# A nanobody against a Verrucomicrobiota copper binding protein

The target is a copper binding protein of the plastocyanin/azurin family, from Verrucomicrobiota.

Target sequence, possibly a single domain: MIQMKLKTTLVALAASLSAVLANAAEVTVTADDTMRFDTATIEATAGEPLTIVFKNQGSLPKAAMGHNLVVLKPGSDLATFGNAAVTAAANEYIPTQPDLAAQVLGHSKLLGPKESDTFILTFDAPGEYPFLCSFPGHWALMKGAIVVK

Starting nanobody, numbered sequentially along the chain: QVQLVESGGGSVQAGGSLRLSCAASGSFSLIYTLGWFRQAPGKEREGVAALIVKDGSTYYANSVKGRFTVSLDNAKNTVYLQMNSLKPEDTALYYCAARFFSTSDQINPGFYSYWGQGTQVTVSA

Predicted complex (target, then binder):
Amino acid sequence: MIQMKLKTTLVALAASLSAVLANAAEVTVTADDTMRFDTATIEATAGEPLTIVFKNQGSLPKAAMGHNLVVLKPGSDLATFGNAAVTAAANEYIPTQPDLAAQVLGHSKLLGPKESDTFILTFDAPGEYPFLCSFPGHWALMKGAIVVK
Amino acid sequence: QVQLVESGGGSVQAGGSLRLSCAASGSFSLIYTLGWFRQAPGKEREGVAALIVKDGSTYYANSVKGRFTVSLDNAKNTVYLQMNSLKPEDTALYYCAARFFSTSDQINPGFYSYWGQGTQVTVSA
């Protein structure tokens, strides 16, 4: 009688605190032939990696409707950066001048139709981090902010 | 703010070896990718090798595969380029570079933001 009760004693401690590892936050952002990102706002947490899966869902050639996603420091001027980027065709529209290059925190490759690129960065402080497509003329419609808490 | 200082350059005969070092200081914990680049006289700067800090993954230009090895000593915040079987065409100013993100293109020099001043490697026939 006593032996059967001891074998059925359940340890009800299955609610042990699993170490919830801070999973890297992941967001998918798409662009298309209408010259739009599918979002203008991305959320992130300072000190935690952000993975951005960037996809071009369009069908137009890269030379005509290429898209990238470029993340800048807080306070960067999107118009100034985007207008200067038009001269950087040889570097996938990522400027190489020191003052402009220093504003870039991370970016995707320039994508042609149906292409994807994944890029990963970590923000060291809360704030609003602008993003844009730097392909000529695109920044006016293709822009947003990463809100880092 | 990352500072990169290369050392270990010099002159060597073809078939020889050199080991380059790049000491990183400042915000080392923000670095995702460390790369080695080179510029020969009259040529554009080109990628040589890269290392992903998070997992130690490496990438090499085809011209150096099997001869060059990139490695990282995290305790010293130092990346190395071991160059074996050197050829005259390896003669160049060698640069260390860093970036704070990772993307699929590992050795495009235009995708790097922080640069050392370079160390000269000269390989005589």

Every structure and binding effect described here is predicted by computation, and none has been measured.

## CDR3 along the target's strands

Problem 1. The binder's Phe101, in CDR3, rests on target Gly106 and His107. Does Phe101→Val compromise predicted recognition of the target?

Solution. Yes, predicted recognition is severely compromised, and the variant has no reliable pose. Glycine has no side chain, so it leaves room for a flat ring to lie against the strand. Valine is probably too short to cover that surface.

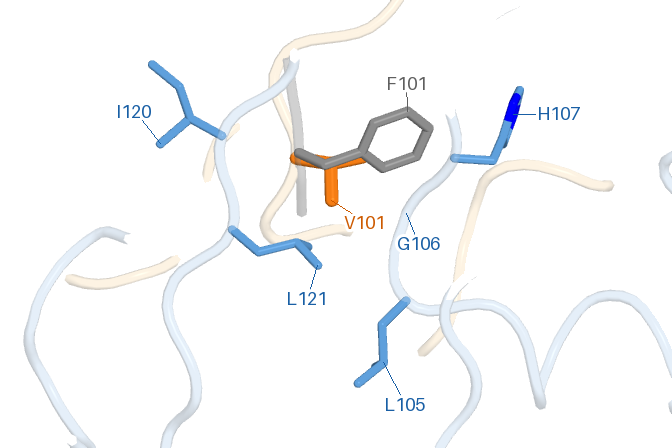
Phe101→Val near target Leu105, Gly106 and His107, with the old side chain gray, the new one orange and the target's residues blue. These views use one predicted model apiece and draw its polar contacts as dashes; the text goes by what most predictions agree on, which may be fewer bonds.

Problem 2. In the binder's CDR3, Thr103 hydrogen-bonds to target Asp117, and Phe111 lies against target Glu92 and His107. Is Thr103→Tyr with Phe111→Ser a predicted improvement or regression over the running best, still the starting design?

Solution. A regression, with no dependable placement on the target. Tyrosine may be too bulky beside Asp117, or serine too small to replace the ring. This step cannot separate the two.

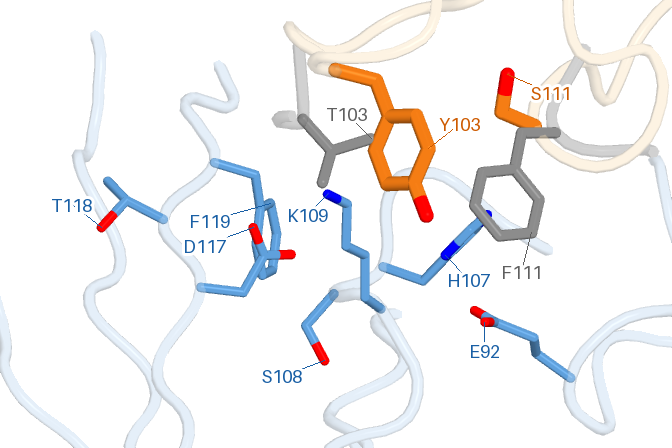
Thr103→Tyr and Phe111→Ser, shown with target Glu92, His107 and Asp117.

Problem 3. The binder's Thr103 bonds to target Asp117, while Gln106, also in CDR3, has no lasting target contact. Plainly put, does Thr103→Ser with Gln106→Glu help or harm predicted binding?

Solution. It helps, and both mutations enter the running best. Neither new residue holds a steady contact, so the hydrogen bond from 103 appears dispensable. Elsewhere, binder Phe101 gains packing on target Phe119, and binder Asp105 forms a salt bridge with target Lys109. The loop may settle more favorably, though neither mutation can be credited alone.

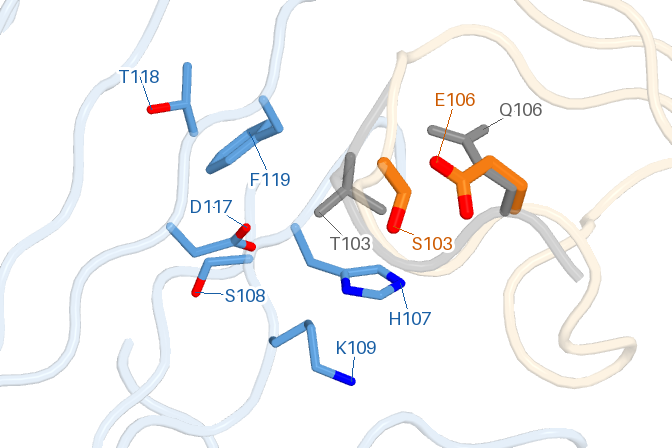
Thr103→Ser and Gln106→Glu, shown with target His107, Lys109, Asp117 and Phe119.

## CDR1 beside target residues 120 to 124

Problem 4. The binder's Leu30, in CDR1, leans on target Asp124. Would Leu30→Val hurt how this binder sticks to the target?

Solution. Yes, it is predicted to hurt. Val30 still touches Asp124, so the contacts do not explain the loss. Its shorter side chain, branched next to the backbone, may suit the loop less well.

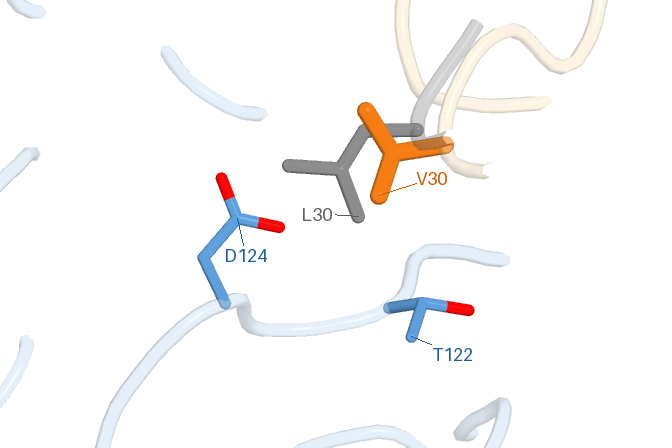
Leu30→Val beside target Thr122 and Asp124.

Problem 5. The binder's Tyr32, in CDR1, sits against target Ile120, and Glu106 has no regular partner on the target. If the binder carried Tyr32→His and Glu106→Pro, would its predicted binding get stronger?

Solution. No, it is predicted to weaken sharply, and no convincing pose emerges. Histidine offers isoleucine a smaller, more polar ring, while proline restricts the backbone and could distort CDR3. Either might be responsible.

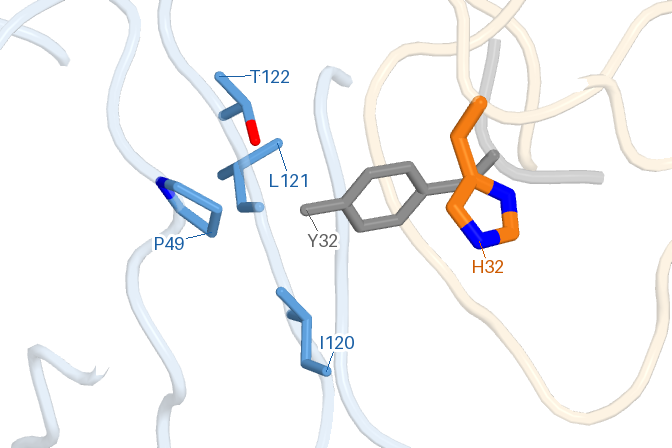
Tyr32→His near target Ile120, Leu121 and Thr122.

## CDR3 from target Asp117 to Asn91

Problem 6. The binder's Ser104, in CDR3, hydrogen-bonds to target Asp117. Could Ser104→Ala boost predicted affinity?

Solution. No, it likely reduces binding greatly, and the complex cannot be modelled with confidence. Alanine is serine without the hydroxyl, which suggests that the bond to the aspartate is an important anchor.

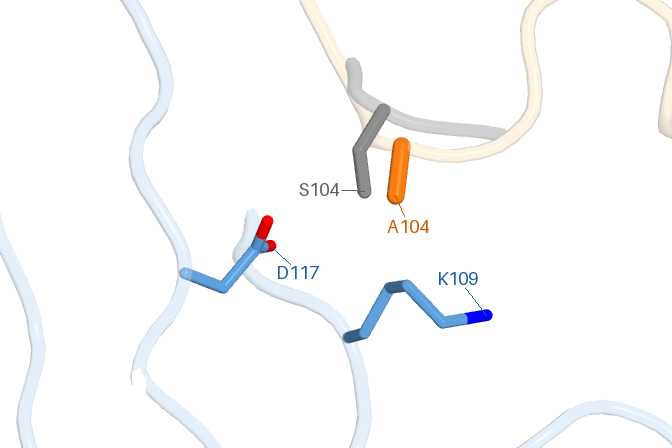
Ser104→Ala laid onto the earlier design's pose, with target Lys109 and Asp117.

Problem 7. Binder Tyr32 touches target Ile120, and the backbone of binder Gly110, in CDR3, hydrogen-bonds to target Asn91. Does Tyr32→Ser with Gly110→Ala compromise predicted recognition?

Solution. Yes, predicted recognition suffers badly, with no trustworthy pose. Serine gives up the aromatic surface at 32, and alanine adds a methyl where the backbone approaches the target. The loss could come from either or both.

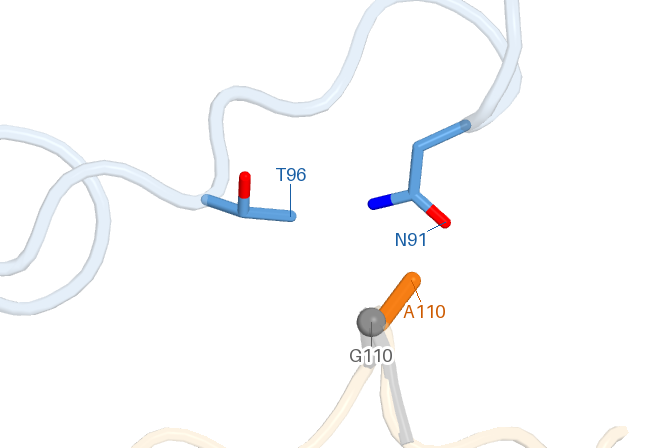
Gly110→Ala laid onto the earlier design's pose, with target Asn91 and Thr96.

Problem 8. The binder's Ser102, in CDR3, pairs backbone to backbone with target Ile120 and makes a further hydrogen bond to that residue's backbone. For predicted binding, is Ser102→Ile an improvement or a regression over the running best?

Solution. A large improvement, and the mutation is carried forward. Ile102 keeps the backbone pairing and trades the extra hydrogen bond for packing on Ile120. In CDR1, binder Leu30 moves from target Asp124 to Thr122, and binder Ile31 gains contact with target Leu121 and Thr122. Isoleucine favors an extended backbone and is hydrophobic, so it probably both steadies the pairing and buries its neighbor's nonpolar side chain.

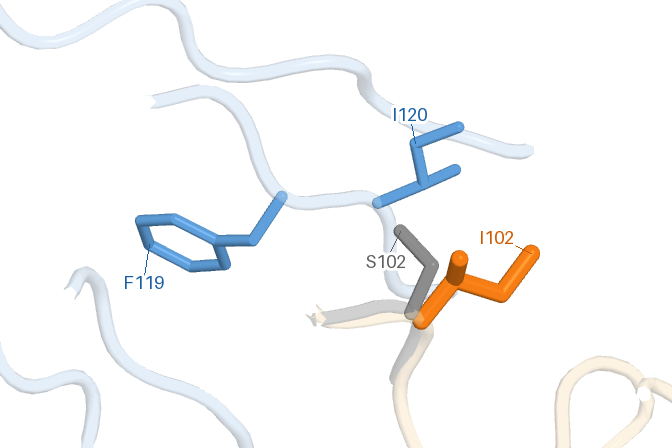
Ser102→Ile beside target Phe119 and Ile120.

Problem 9. Binder Ile102 now pairs with and packs against target Ile120, while binder Gly110 bonds through its backbone to target Asn91. In plain terms, does Ile102→Ser with Gly110→Phe help or harm predicted binding?

Solution. It harms predicted binding greatly, leaving the pose uncertain. Returning to serine presumably surrenders the gain of step 8. Earlier designs with Ser102 did have a defined pose, however, so the bulky ring at 110 probably adds damage of its own.

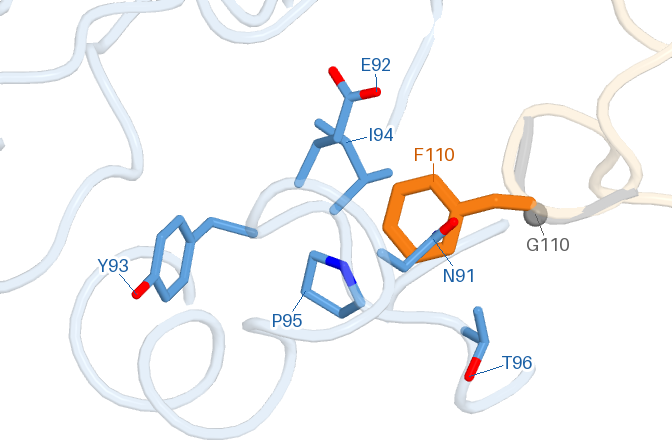
Gly110→Phe laid onto the earlier design's pose, with target Asn91, Glu92, Ile94 and Thr96.

Problem 10. Binder Ser104 still hydrogen-bonds to target Asp117. Would Ser104→Lys hurt the binder's hold on the target?

Solution. Yes, it is predicted to hurt a great deal, and no reliable pose remains. Lysine could in principle form a salt bridge with aspartate, but it is probably too long for a gap that serine spans. The positive charge of target Lys109 nearby may also disfavor it.

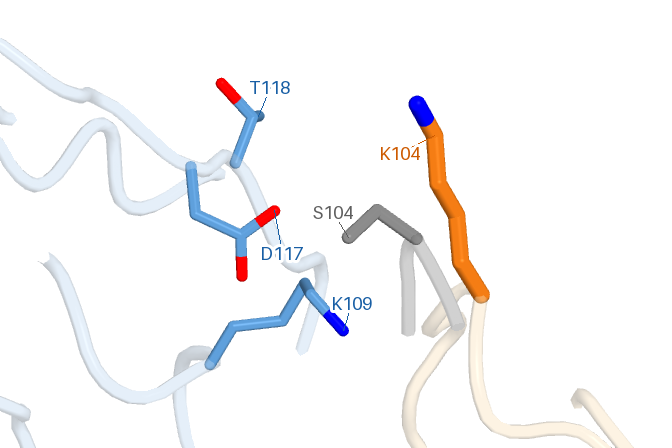
Ser104→Lys with target Lys109, Asp117 and Thr118.

Problem 11. The binder's Asp105, in CDR3, lies close to the like charge of target Glu92. If the binder carried Asp105→Ser, would its predicted binding get stronger?

Solution. No, it is expected to weaken drastically, with no credible placement. Removing a repulsion ought to help, so that contact does not explain the result. Asp105 may shape the loop or retain some attraction to target Lys109, its salt-bridge partner in step 3.

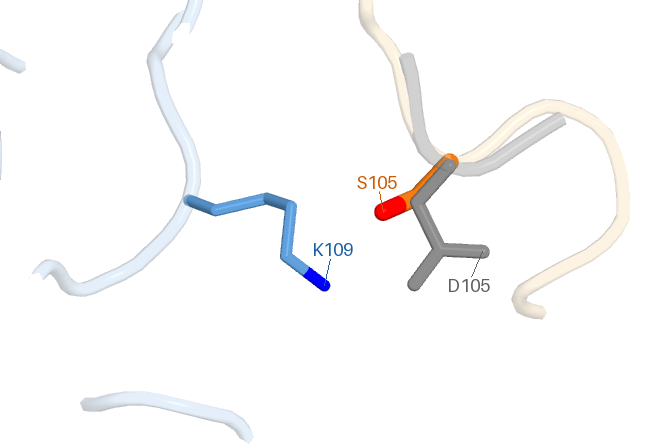
Asp105→Ser laid onto the earlier design's pose, with target Lys109.

Problem 12. Could Ser104→Gln, at the binder position that bonds to target Asp117, boost predicted affinity?

Solution. No, it likely reduces binding steeply, and the pose is again unresolved. Glutamine can donate a hydrogen bond, but from much farther out. Together with the alanine and lysine results, this suggests that the site needs a donor on a very short side chain.

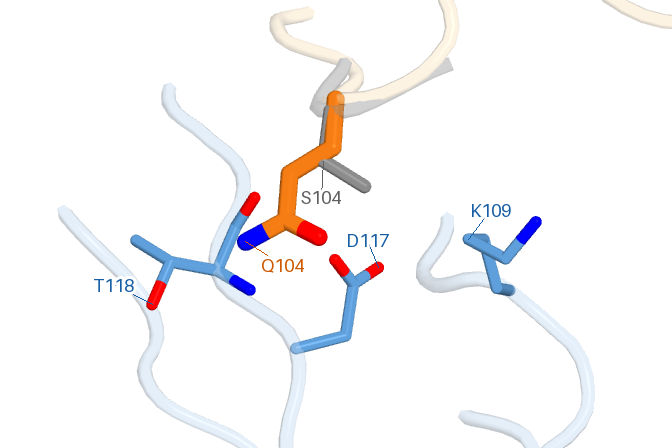
Ser104→Gln laid onto the earlier design's pose, with target Lys109, Asp117 and Thr118.

## The nonpolar contacts of CDR1 and CDR3

Problem 13. Binder Ile31, in CDR1, nestles against target Pro49, Leu121 and Thr122, and binder Ile102 pairs with and packs against target Ile120. Does Ile31→Thr with Ile102→Val compromise predicted recognition?

Solution. Yes, predicted recognition is heavily compromised. Thr31 touches Ile120 and Leu121 and hydrogen-bonds to the backbone of Thr122, but loses Pro49. Val102 keeps the backbone pairing without the side-chain packing. Binder Leu30 also leaves target Thr122, and binder Phe101 leaves target Leu105. The two smaller residues seem to loosen the nonpolar fit more than a new hydrogen bond repays, though their shares are unknown.

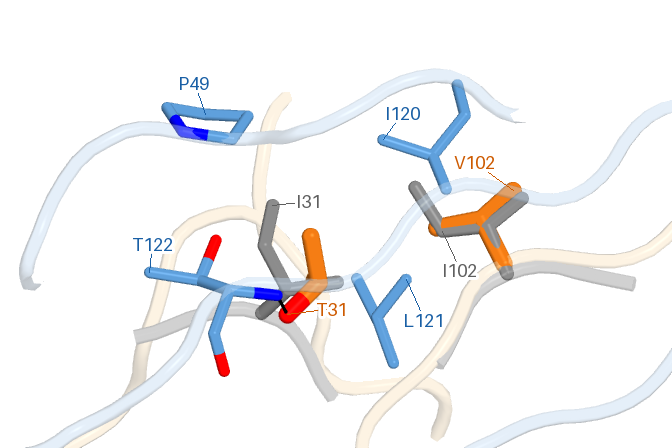
Ile31→Thr and Ile102→Val with target Pro49, Ile120, Leu121 and Thr122.

Problem 14. Binder Leu30 rests on target Thr122, and binder Phe100, in CDR3, just grazes target Leu105 and Leu121. Is Leu30→Tyr with Phe100→Ile a predicted improvement or regression over the running best?

Solution. A large regression, without a dependable pose. Tyrosine may crowd the CDR1 contact, or Phe100 may support the shape of CDR3 despite its slight contact with the target. Neither idea is tested alone.

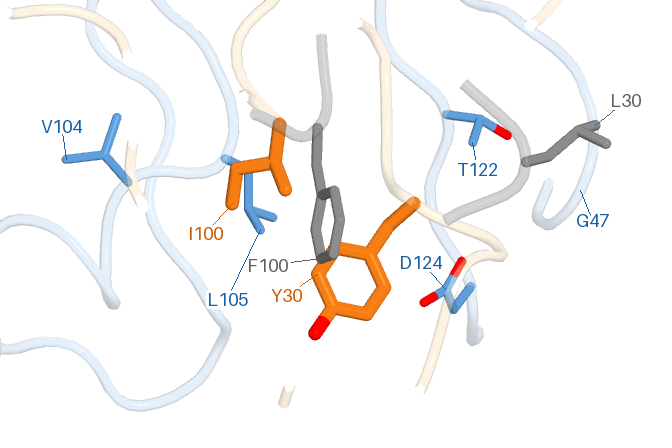
Leu30→Tyr and Phe100→Ile laid onto the earlier design's pose, with target Leu105, Thr122 and Asp124.

Problem 15. Binder Phe111 lies on target Glu92 and His107, and binder Tyr114, at the end of CDR3, brushes target Lys73 and Ala102. Simply put, does Phe111→Leu with Tyr114→Glu help or harm predicted binding?

Solution. It harms predicted binding severely. The binder adopts a different pose, with Leu111 against target Pro136 and Gly137 and Glu114 making no lasting contact. One or both aromatic rings probably help hold the original arrangement.

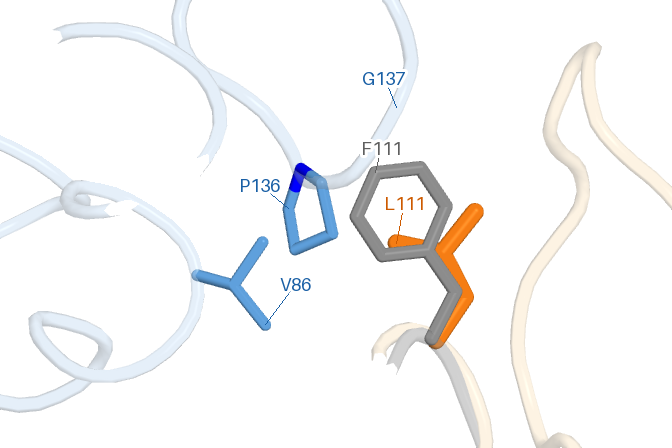
Phe111→Leu with the old binder laid onto the new pose, near target Val86, Pro136 and Gly137.

## CDR3 beside target Ile120 and Asn91

Problem 16. Binder Ile102 meets target Ile120 with both backbone and side chain. Would Ile102→Met hurt how the binder sticks?

Solution. Yes, it is predicted to hurt badly, and the binder cannot be placed reliably. Methionine is hydrophobic too, but flexible and unbranched. The advantage of isoleucine therefore seems to depend on its shape as well as its nonpolar character.

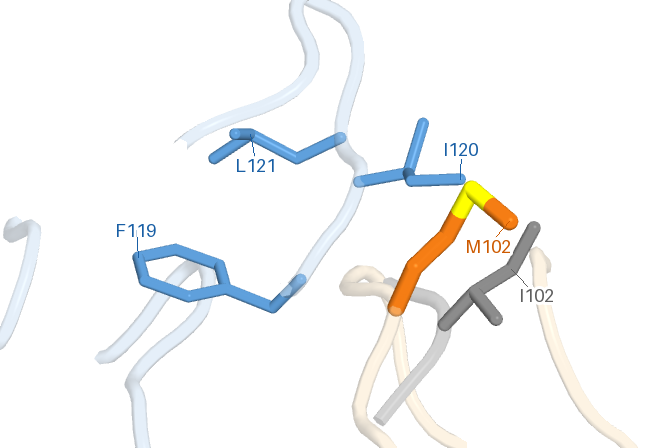
Ile102→Met laid onto the earlier design's pose, with target Phe119, Ile120 and Leu121.

Problem 17. The backbone of binder Gly110 bonds to target Asn91. If the binder carried Gly110→Phe alone, would its predicted binding get stronger?

Solution. No, it is predicted to weaken greatly, with no convincing pose. This isolates one half of step 9 and shows that the ring is enough to cause a large loss. The position probably lacks room for it, or needs a backbone bend that glycine adopts most easily.

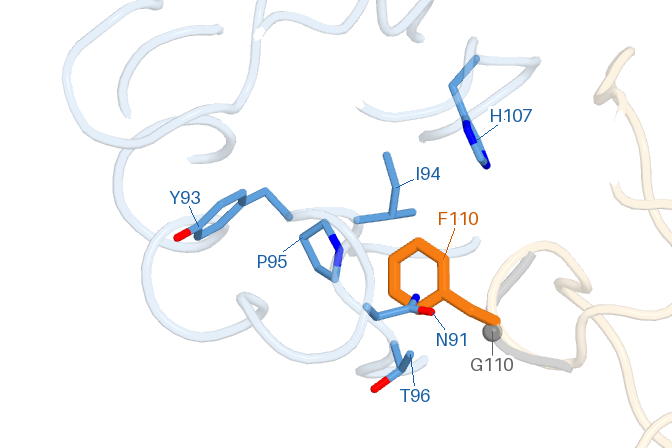
Gly110→Phe laid onto the earlier design's pose, with target Asn91, Ile94, Thr96 and His107.

Problem 18. Binder Ile102 sits against target Ile120, and binder Asn108, in CDR3, only skims target Asn91. Could Ile102→Arg with Asn108→Phe boost predicted affinity?

Solution. No, it likely reduces binding sharply, and no reliable pose is found. Arginine puts a long, charged chain at a nonpolar contact, and phenylalanine adds bulk beside the polar Asn91. The methionine result makes position 102 a suspect, but 108 may contribute.

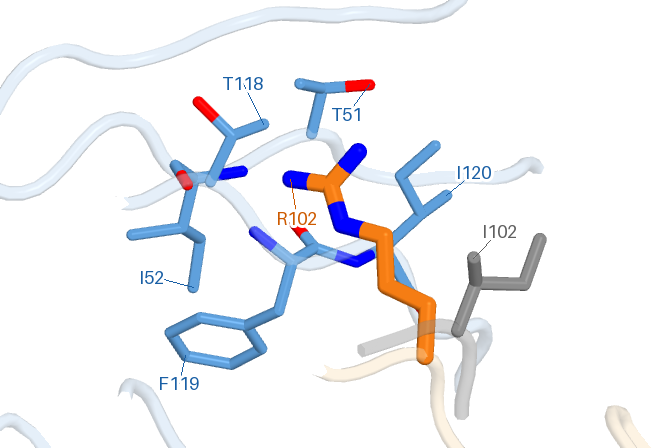
Ile102→Arg laid onto the earlier design's pose, with target Thr118, Phe119 and Ile120.

## The whole interface

The overall best is the design from step 8, carrying Ser102→Ile, Thr103→Ser and Gln106→Glu. It is predicted to bind far better than the starting nanobody, and its interface is modelled with confidence.

Final sequence: QVQLVESGGGSVQAGGSLRLSCAASGSFSLIYTLGWFRQAPGKEREGVAALIVKDGSTYYANSVKGRFTVSLDNAKNTVYLQMNSLKPEDTALYYCAARFFISSDEINPGFYSYWGQGTQVTVSA

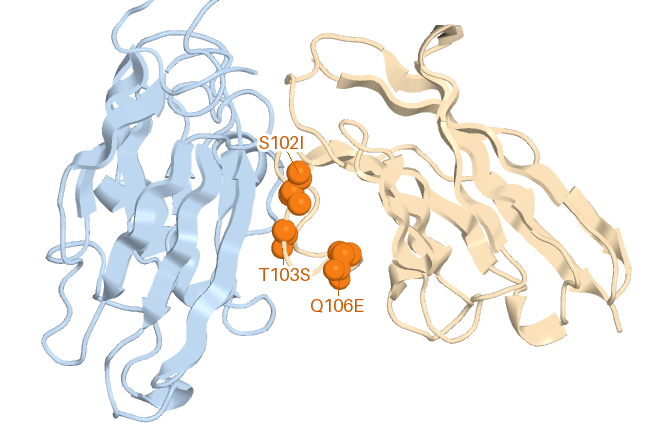
The final complex, with the target pale blue, the binder pale orange and the side chains that differ from the start as orange spheres.

## What this target wants

The predictions favor a CDR3 that pairs with the target's strand at Ile120 and covers the surface beside it. Binder position 101 does better with phenylalanine than valine, its ring spanning target Leu105, Gly106, His107, Phe119 and Leu121. Position 102 does best with isoleucine, which combines backbone pairing with nonpolar packing. Position 104 calls for serine's short hydroxyl facing target Asp117, and 110 for glycine beside target Asn91. Binder Asp105 is favored over serine despite the nearby target Glu92.

In CDR1, the predictions prefer Leu30 against target Thr122. They also support keeping binder Ile31 on target Pro49, Leu121 and Thr122, and binder Phe111 on target Glu92 and His107, although these two change only alongside other mutations.

The predictions disfavor shrinking the nonpolar side chains, long flexible residues at binder positions 102 and 104, loss of the hydroxyl at 104, and bulk at 110.